# Side-chain changes in a minibinder against a GrpB family protein

The target was a GrpB family protein from Clostridiaceae.

Target sequence: MIGLPRGKVKLSPYSKEWSILFEKEKDELIKSIGKFIIDIQHVGSTSIPHMDSKPIIDIVIGIKELKDGLQCMKPLEKLGYHYKGHMGKSNRLFFAKGNEDNRTHHVNIVEYGDKNWTNLILFRDYLIKHQDFKHEYEVLKKRLAREYGDDRNTYTCKKEDFILNTIELAMVEKGHKKNN

Starting binder sequence: MEEVLKEFTPEQLEKLLEKIKYVVSLDDDEKQKELSNFTVEQREVAMIYENMKIKLGLPDPYEPLLKKQKELKKQ

Modelled complex:
């Protein structure tokens, strides 16, 4: 039902089970590292109703200080997560659950309330609220998956402008000040 | 947390830090692939290394981590 080989991009039809699978994994994460968790959210395309998506459950976990993520390493390994590095230049610890042939969950550990936390939530919430942007993003993703299905880096890169623009619109809508 | 550094001899840590320096310079897909081949302890060192580079602004955590290992082994 969920999972994708590393480096592949294939979209699956929306499934109501994705939110159920998130809640199941959230319970396990709370049992394991709950003392560090300020908040935990379902993010990415699998968190958006009626959006076709890579069948991987994306999770963001907000903690107080990123160094506490070091203490999360061994508990997450017991749940099948492996540290995959800082993503880009962000203050984000990335973990993937599953093996090379079937990655099922992504966990991003960030400091609660920082840009990495806020941007993921803003993007998700904006697309849930604005059907025209949701549709535009789905069309974009389907085209890129067709063109770059074996090139995850290019697929991710070519979505970036849409994502950044959507986040800026979401900030304006909520009355957040842009970072100068 | 840096206690994991005690798991390695100084020579082992030097070799590991050289590999980490290379691995963290890779693009995201290649970095993820290389880190999957690490042990849990090696991934902990890689996470400390990256955190020092990015969060603390240290351009090369190599010598600070070797110094920290020496301090931990004096205990």
């Amino acid at each position: 039902m969920i999972g994708l080989p590393r480096g592949k991009v294939k979209l699956s039809p929306y499934s109501k089970e994705w939110s159920i699978l998130f809640e199941k994994e959230k319970d396990e994460l709370i049992k394991s590292i709950g003392k560090f968790i300020i908040d935990i959210q379902h993010v990415g395309s699998t968190s958006i109703p009626h959006m076709d998506s890579k069948p991987i459950i994306d999770i963001v976990i907000g903690i107080k200080e990123l160094k506490d993520g070091l203490q999360c390493m061994k508990p997450l390994e017991k749940l099948g997560y492996h540290y995959k590095g800082h993503m880009g230049k962000s203050n984000r610890l990335f973990f993937a659950k599953g093996n090379e042939d079937n990655r099922t969950h992504h966990v991003n550990i960030v400091e609660y309330g920082d840009k990495n936390w806020t941007n993921l939530i803003l993007f998700r919430d904006y697309l849930i609220k604005h059907q025209d942007f949701k549709h535009e993003y789905e069309v974009l993703k389907k085209r890129l998956a067709r063109e770059y299905g074996d090139d995850r880096n290019t697929y991710t890169c070519k979505k970036e402008d849409f994502i950044l623009n959507t986040i800026e619109l979401a900030m304006v809508e909520k009355g957040h000040k842009k970072n100068n | 947390m840096e206690e994991v550094l005690k798991e390695f001899t100084p020579e082992q840590l030097e070799k590991l830090l050289e590999k980490i320096k290379y691995v963290v310079s890779l693009d995201d897909d290649e970095k993820q692939k290389e880190l999957s081949n690490f042990t849990v302890e090696q991934r902990e060192v890689a996470m400390i290394y990256e955190n020092m580079k990015i969060k603390l602004g240290l351009p090369d955590p190599y010598e600070p981590l070797l110094k920290k290992q020496k301090e931990l082994k004096k205990q």

All structures and binding outcomes below were predicted from modeled complexes, and none was measured.

## Trial 1: Ser36Asp + Glu50Lys

In the modeled complex, Ser36Asp + Glu50Lys was an affinity-reducing change. Binder Ser36, in helix 3, had hydrogen-bonded to target Lys84. Glu50, in helix 4, had rested against target His86 and hydrogen-bonded to its backbone and to Tyr83. The variant could not be placed reliably. Lysine cannot accept hydrogen bonds as a carboxylate does, a possible cause, although the two changes were not separated.

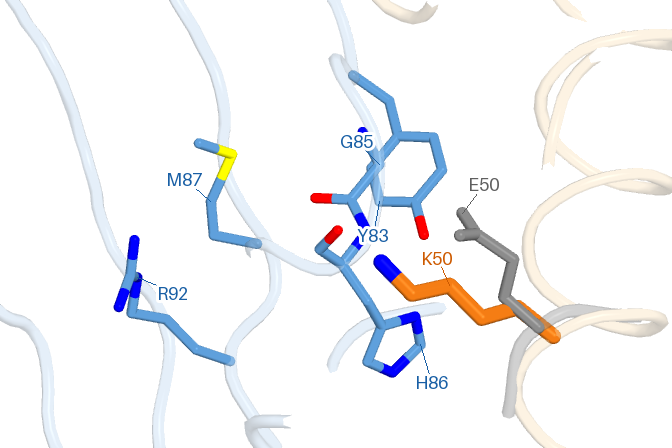
Glu50Lys laid onto the earlier pose near target Tyr83 and His86, with the old side chain gray, the new one orange and target residues blue. Throughout, dashed lines are the polar contacts of just the one model drawn; a bond that most other predictions lack is treated as absent in the text.

## Trial 2: Lys33Asp + Glu50Asp

Given Lys33Asp + Glu50Asp, the model expected diminished binding. Binder Lys33, in helix 3, had lain against the like-charged target Arg6, so an acid might have suited that site. Asp50 kept the charge of glutamate but may have been too short to reach target Tyr83 and His86. No dependable complex emerged to test either idea.

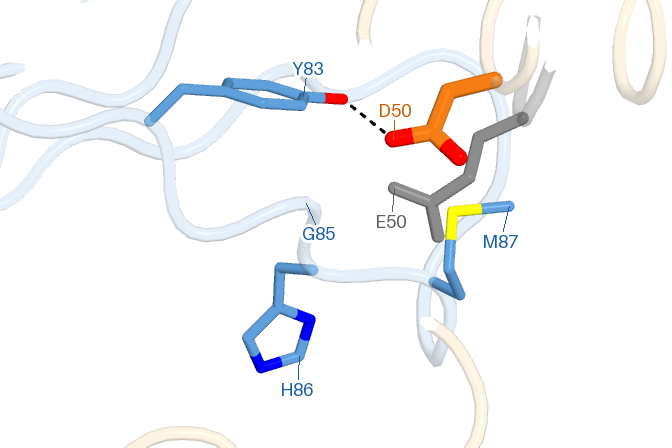
Glu50Asp beside target Tyr83 and His86.

## Trial 3: Met47Trp

With Met47Trp, the binder was predicted to bind the target less well. Met47, in binder helix 4, had nestled among target Leu70, Met73, Tyr83 and Leu93. The variant's placement was uncertain, suggesting that this hydrophobic pocket accommodated a slender, flexible chain more readily than a rigid indole.

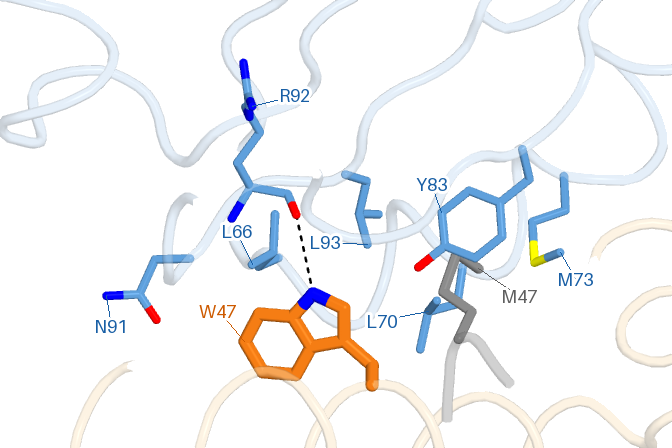
Met47Trp among target Leu70, Met73, Tyr83 and Leu93.

## Trial 4: Asp27Ala + Lys55Gly

Asp27Ala + Lys55Gly reduced the computed affinity. Binder Asp27, in a loop, had only grazed target Asn153, whereas Lys55, in helix 4, had formed a salt bridge with target Glu111. The model settled on no arrangement for the variant. Glycine removed that charge pairing and tends to loosen helices, making it the likelier but unproven cause.

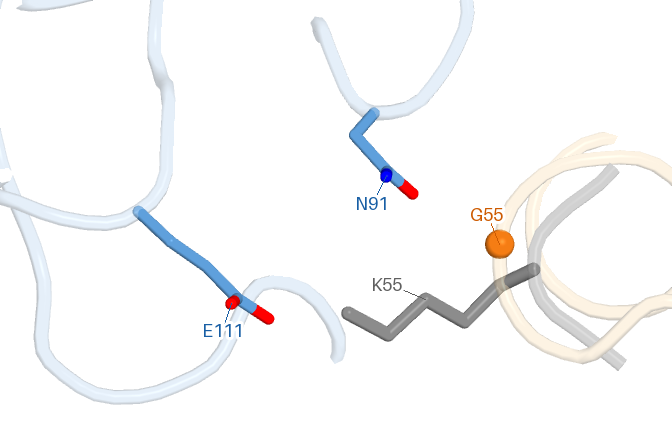
Lys55Gly near target Asn91 and Glu111.

## Trial 5: Arg43Phe + Glu44Met

For Arg43Phe + Glu44Met, the expectation was weaker binding. In binder helix 4, Arg43 had made a salt bridge with target Glu77, and Glu44 had leaned on Met73 in the same target helix. The variant lacked a reliable binding mode. Two nonpolar residues may have left Glu77 without a partner, though neither was tested alone.

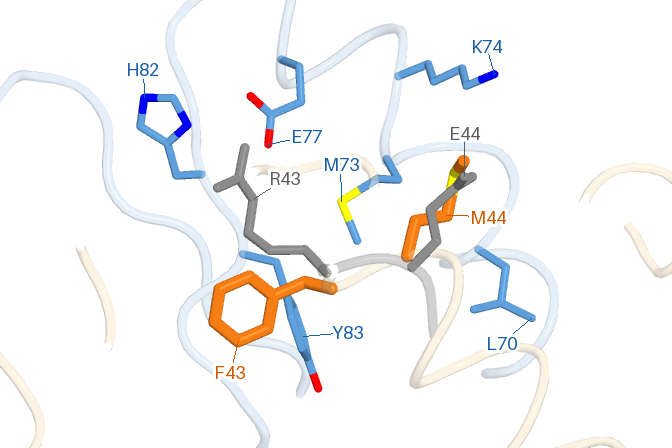
Arg43Phe + Glu44Met laid onto the earlier pose near target Met73 and Glu77.

## Trial 6: Glu44Gln + Ile54Asn

When Glu44Gln + Ile54Asn was made, the binder was predicted to bind far better. Gln44 kept the contact with target Met73 and added Leu70. Further along helix 4, Asn54 hydrogen-bonded to target His86, which isoleucine had merely lain against. Binder Glu41 also gained a salt bridge with target Lys74, while binder Val40 and Met47 reached target Met73 and Gly69, respectively.

A neutral amide plausibly suited the hydrophobic patch better than an acid, and the histidine gained a polar partner, but the share of each was unknown. This variant replaced the starting design as the parent sequence.

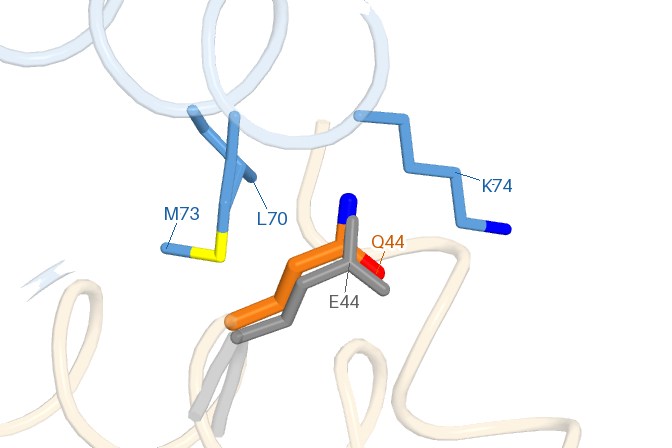
Glu44Gln beside target Leu70, Met73 and Lys74.

## Trial 7: Arg43Asp

Arg43Asp was a strongly affinity-reducing change in the model. In the parent sequence, Arg43 had lain along target Met73 and paired with Glu77. No trustworthy complex was obtained with aspartate, which presumably faced Glu77 with a repelling charge and was too short to cover the methionine.

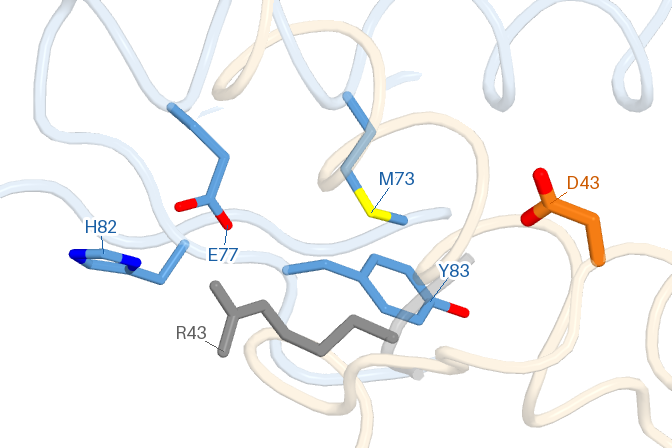
Arg43Asp laid onto the earlier pose near target Met73 and Glu77.

## Trial 8: Glu2Leu + Gln44Ile

Given Glu2Leu + Gln44Ile, the model expected greatly diminished binding. Glu2, in binder helix 1, had made no persistent contact, and Gln44 had sat against target Leu70 and Met73. The variant docked differently, with Leu2 against target Asp161 and Ile44 against target Leu140 and Phe162. The added nonpolar surface may have encouraged this less favorable arrangement.

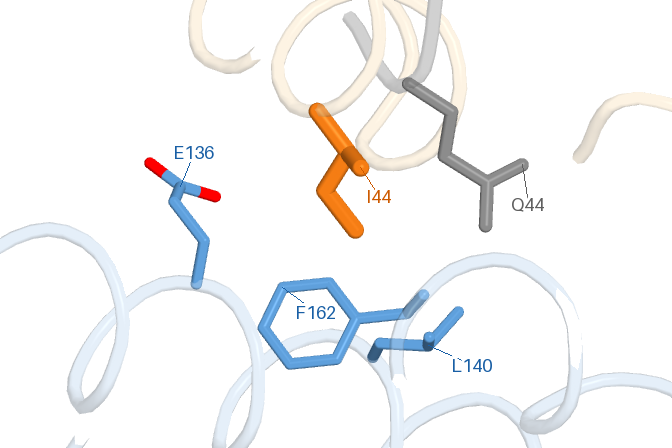
Gln44Ile near target Glu136, Leu140 and Phe162, with the old binder laid onto the new pose.

## Trial 9: Lys53Ile

With Lys53Ile, the binder was predicted to bind much less well. Lys53, in binder helix 4, had no lasting interaction with the target, yet the variant could not be docked with any certainty. The contacts did not explain this result, although a β-branched, nonpolar residue might have disturbed the binder's own helix.

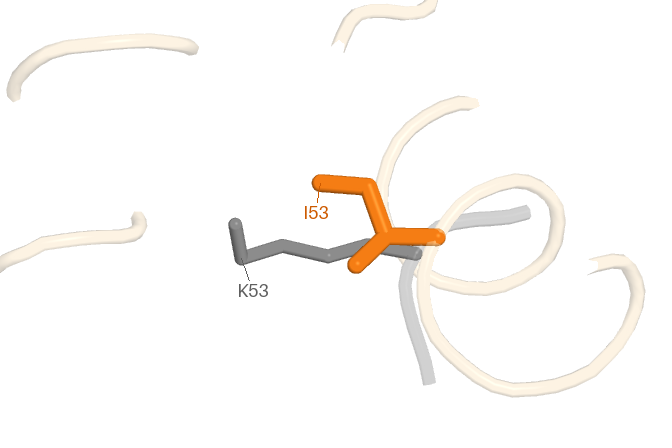
Lys53Ile, with no target residue close enough to be drawn.

## Trial 10: Arg43Lys

In the modeled complex, Arg43Lys was an affinity-enhancing change. Lys43 preserved the salt bridge with target Glu77 and the contact with Met73, and also touched Tyr83. Hydrogen bonds from binder Ser36 to target Lys84 and from binder Glu50 to target Tyr83 were lost, so the contacts only partly explained the gain. The slimmer cation may simply have fitted better. Lys43 was carried into the parent sequence.

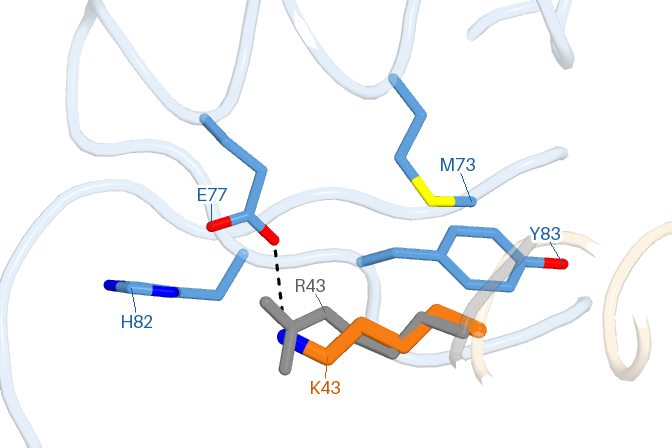
Arg43Lys beside target Met73, Glu77 and Tyr83.

## Trial 11: Lys43Arg + Lys55Glu

For Lys43Arg + Lys55Glu, the expectation was much weaker binding. Arg43 retained the partners of lysine, including target Tyr83. Glu55, however, lost the salt bridge with target Glu111, along with the packing and backbone hydrogen bond to Asn91. Binder Asn54 lost its packing against target His86 and hydrogen-bonded to Asn91, and binder Asp28 picked up target Met87.

The predicted loss was larger than the gain from Arg43Lys had been. This pointed to an additional cost from Glu55, probably for bringing an acid toward Glu111.

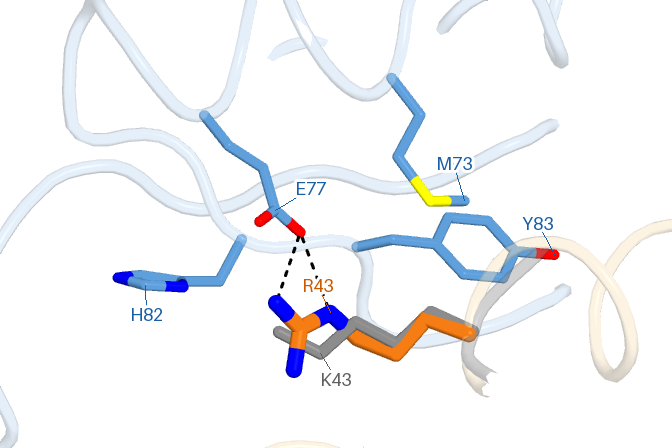
Lys43Arg beside target Met73, Glu77 and Tyr83.

## Trial 12: Gln32Gly

When Gln32Gly was made, the binder was predicted to bind better. Gln32, in binder helix 3, had pressed against target Lys84 and hydrogen-bonded to Arg103. Glycine only brushed Lys84, while binder Asp28 gained contact with target Met87. Removing the side chain may have let the helix settle against the target loop, although the contacts gave no firm explanation. Gly32 joined the parent sequence.

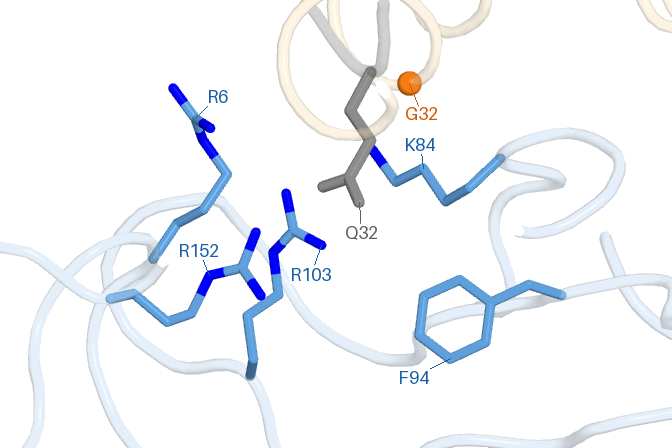
Gln32Gly near target Lys84 and Arg103.

## Trial 13: Gln44Ile + Met47Tyr

Gln44Ile + Met47Tyr sharply reduced the computed affinity. Binder Gln44 had by now been hydrogen-bonding to the backbone of target Leu70, which an isoleucine side chain cannot do. Met47 had occupied the pocket of target Gly69, Leu70, Met73, Tyr83 and Leu93, where tyrosine, like tryptophan, may have been too bulky. The variant's position was unresolved, and either change could have been responsible.

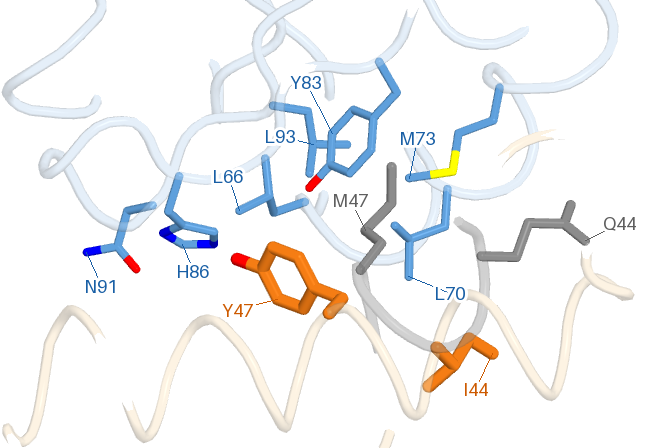
Gln44Ile + Met47Tyr near target Leu70, Met73, Tyr83 and Leu93.

## Trial 14: Ser36Asp + Ile48Met

Given Ser36Asp + Ile48Met, the model expected improved binding. Binder Ser36 had been left with only a glancing contact to target Lys84, and Asp36 formed a salt bridge there despite the nearby like charge of target Glu100. Met48, in helix 4, lay against target Leu70 as isoleucine had. The ion pair was a plausible source of the gain, but its effect was not isolated.

Both changes entered the parent sequence. The tolerance of Asp36 here also cast suspicion on Glu50Lys in trial 1, albeit in a different background.

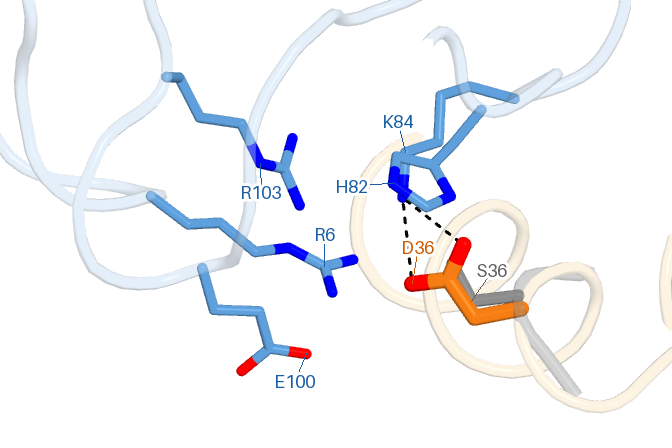
Ser36Asp near target Lys84 and Glu100.

## Trial 15: Glu41Leu

With Glu41Leu, the binder was predicted to bind about equally well. Glu41, in binder helix 4, had formed a salt bridge with target Lys74, whereas leucine found no regular partner. Binder Lys43 gained packing against target Glu77. The lost bridge apparently contributed little or was compensated for, and the parent sequence kept Glu41.

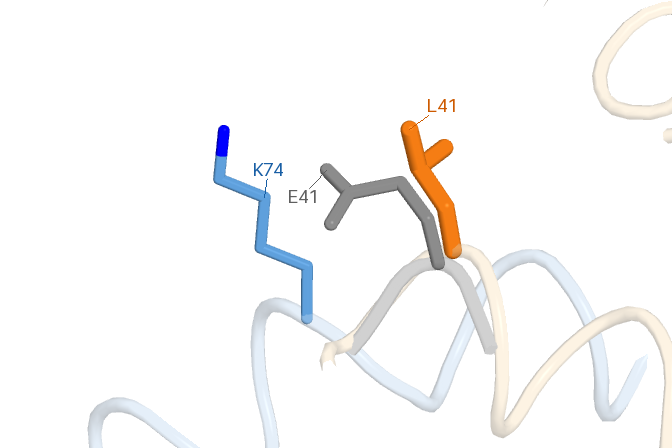
Glu41Leu near target Lys74.

## Final design

The best design, from trial 14, carried Gln32Gly + Ser36Asp + Arg43Lys + Glu44Gln + Ile48Met + Ile54Asn. It was predicted to bind far better than the starting design, and its interface was modeled with confidence.

Final binder sequence: MEEVLKEFTPEQLEKLLEKIKYVVSLDDDEKGKELDNFTVEQKQVAMMYENMKNKLGLPDPYEPLLKKQKELKKQ

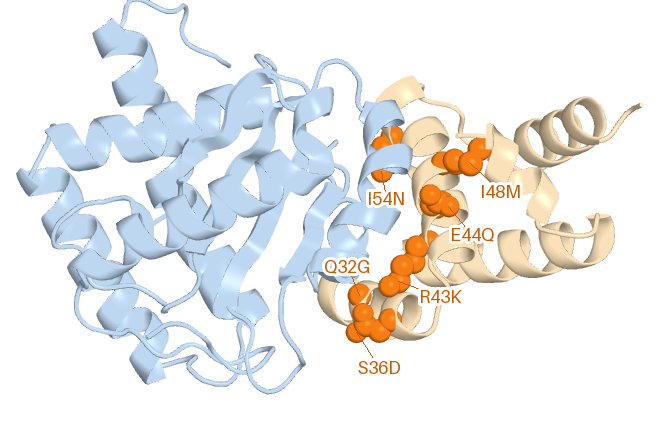
The final complex, with the target pale blue, the binder pale orange and the side chains that differ from the start as orange spheres.

## What the predictions favored

The predictions favored binder helix 4 lying across the target's hydrophobic patch, with flexible Met47 among Leu70, Met73, Tyr83 and Leu93. On either side they favored positive charges: position 43, preferably lysine, facing target Glu77, and Lys55 facing target Glu111. Glu50 and Asn54 supplied hydrogen bonds at target His86, while Gln44 and Met48 met target Leu70. In helix 3, glycine was preferred to glutamine at 32, and Asp36 paired with target Lys84. The support for Asp36, Gln44, Met48 and Asn54 came only from paired changes.

The predictions argued against tryptophan at binder position 47, aspartate at 43 and isoleucine at 53, even though the last lay outside the interface. Less directly, they disfavored tyrosine at 47, phenylalanine at 43, nonpolar residues at 44, and replacement of Glu50 or Lys55. The salt bridge from binder Glu41 appeared dispensable.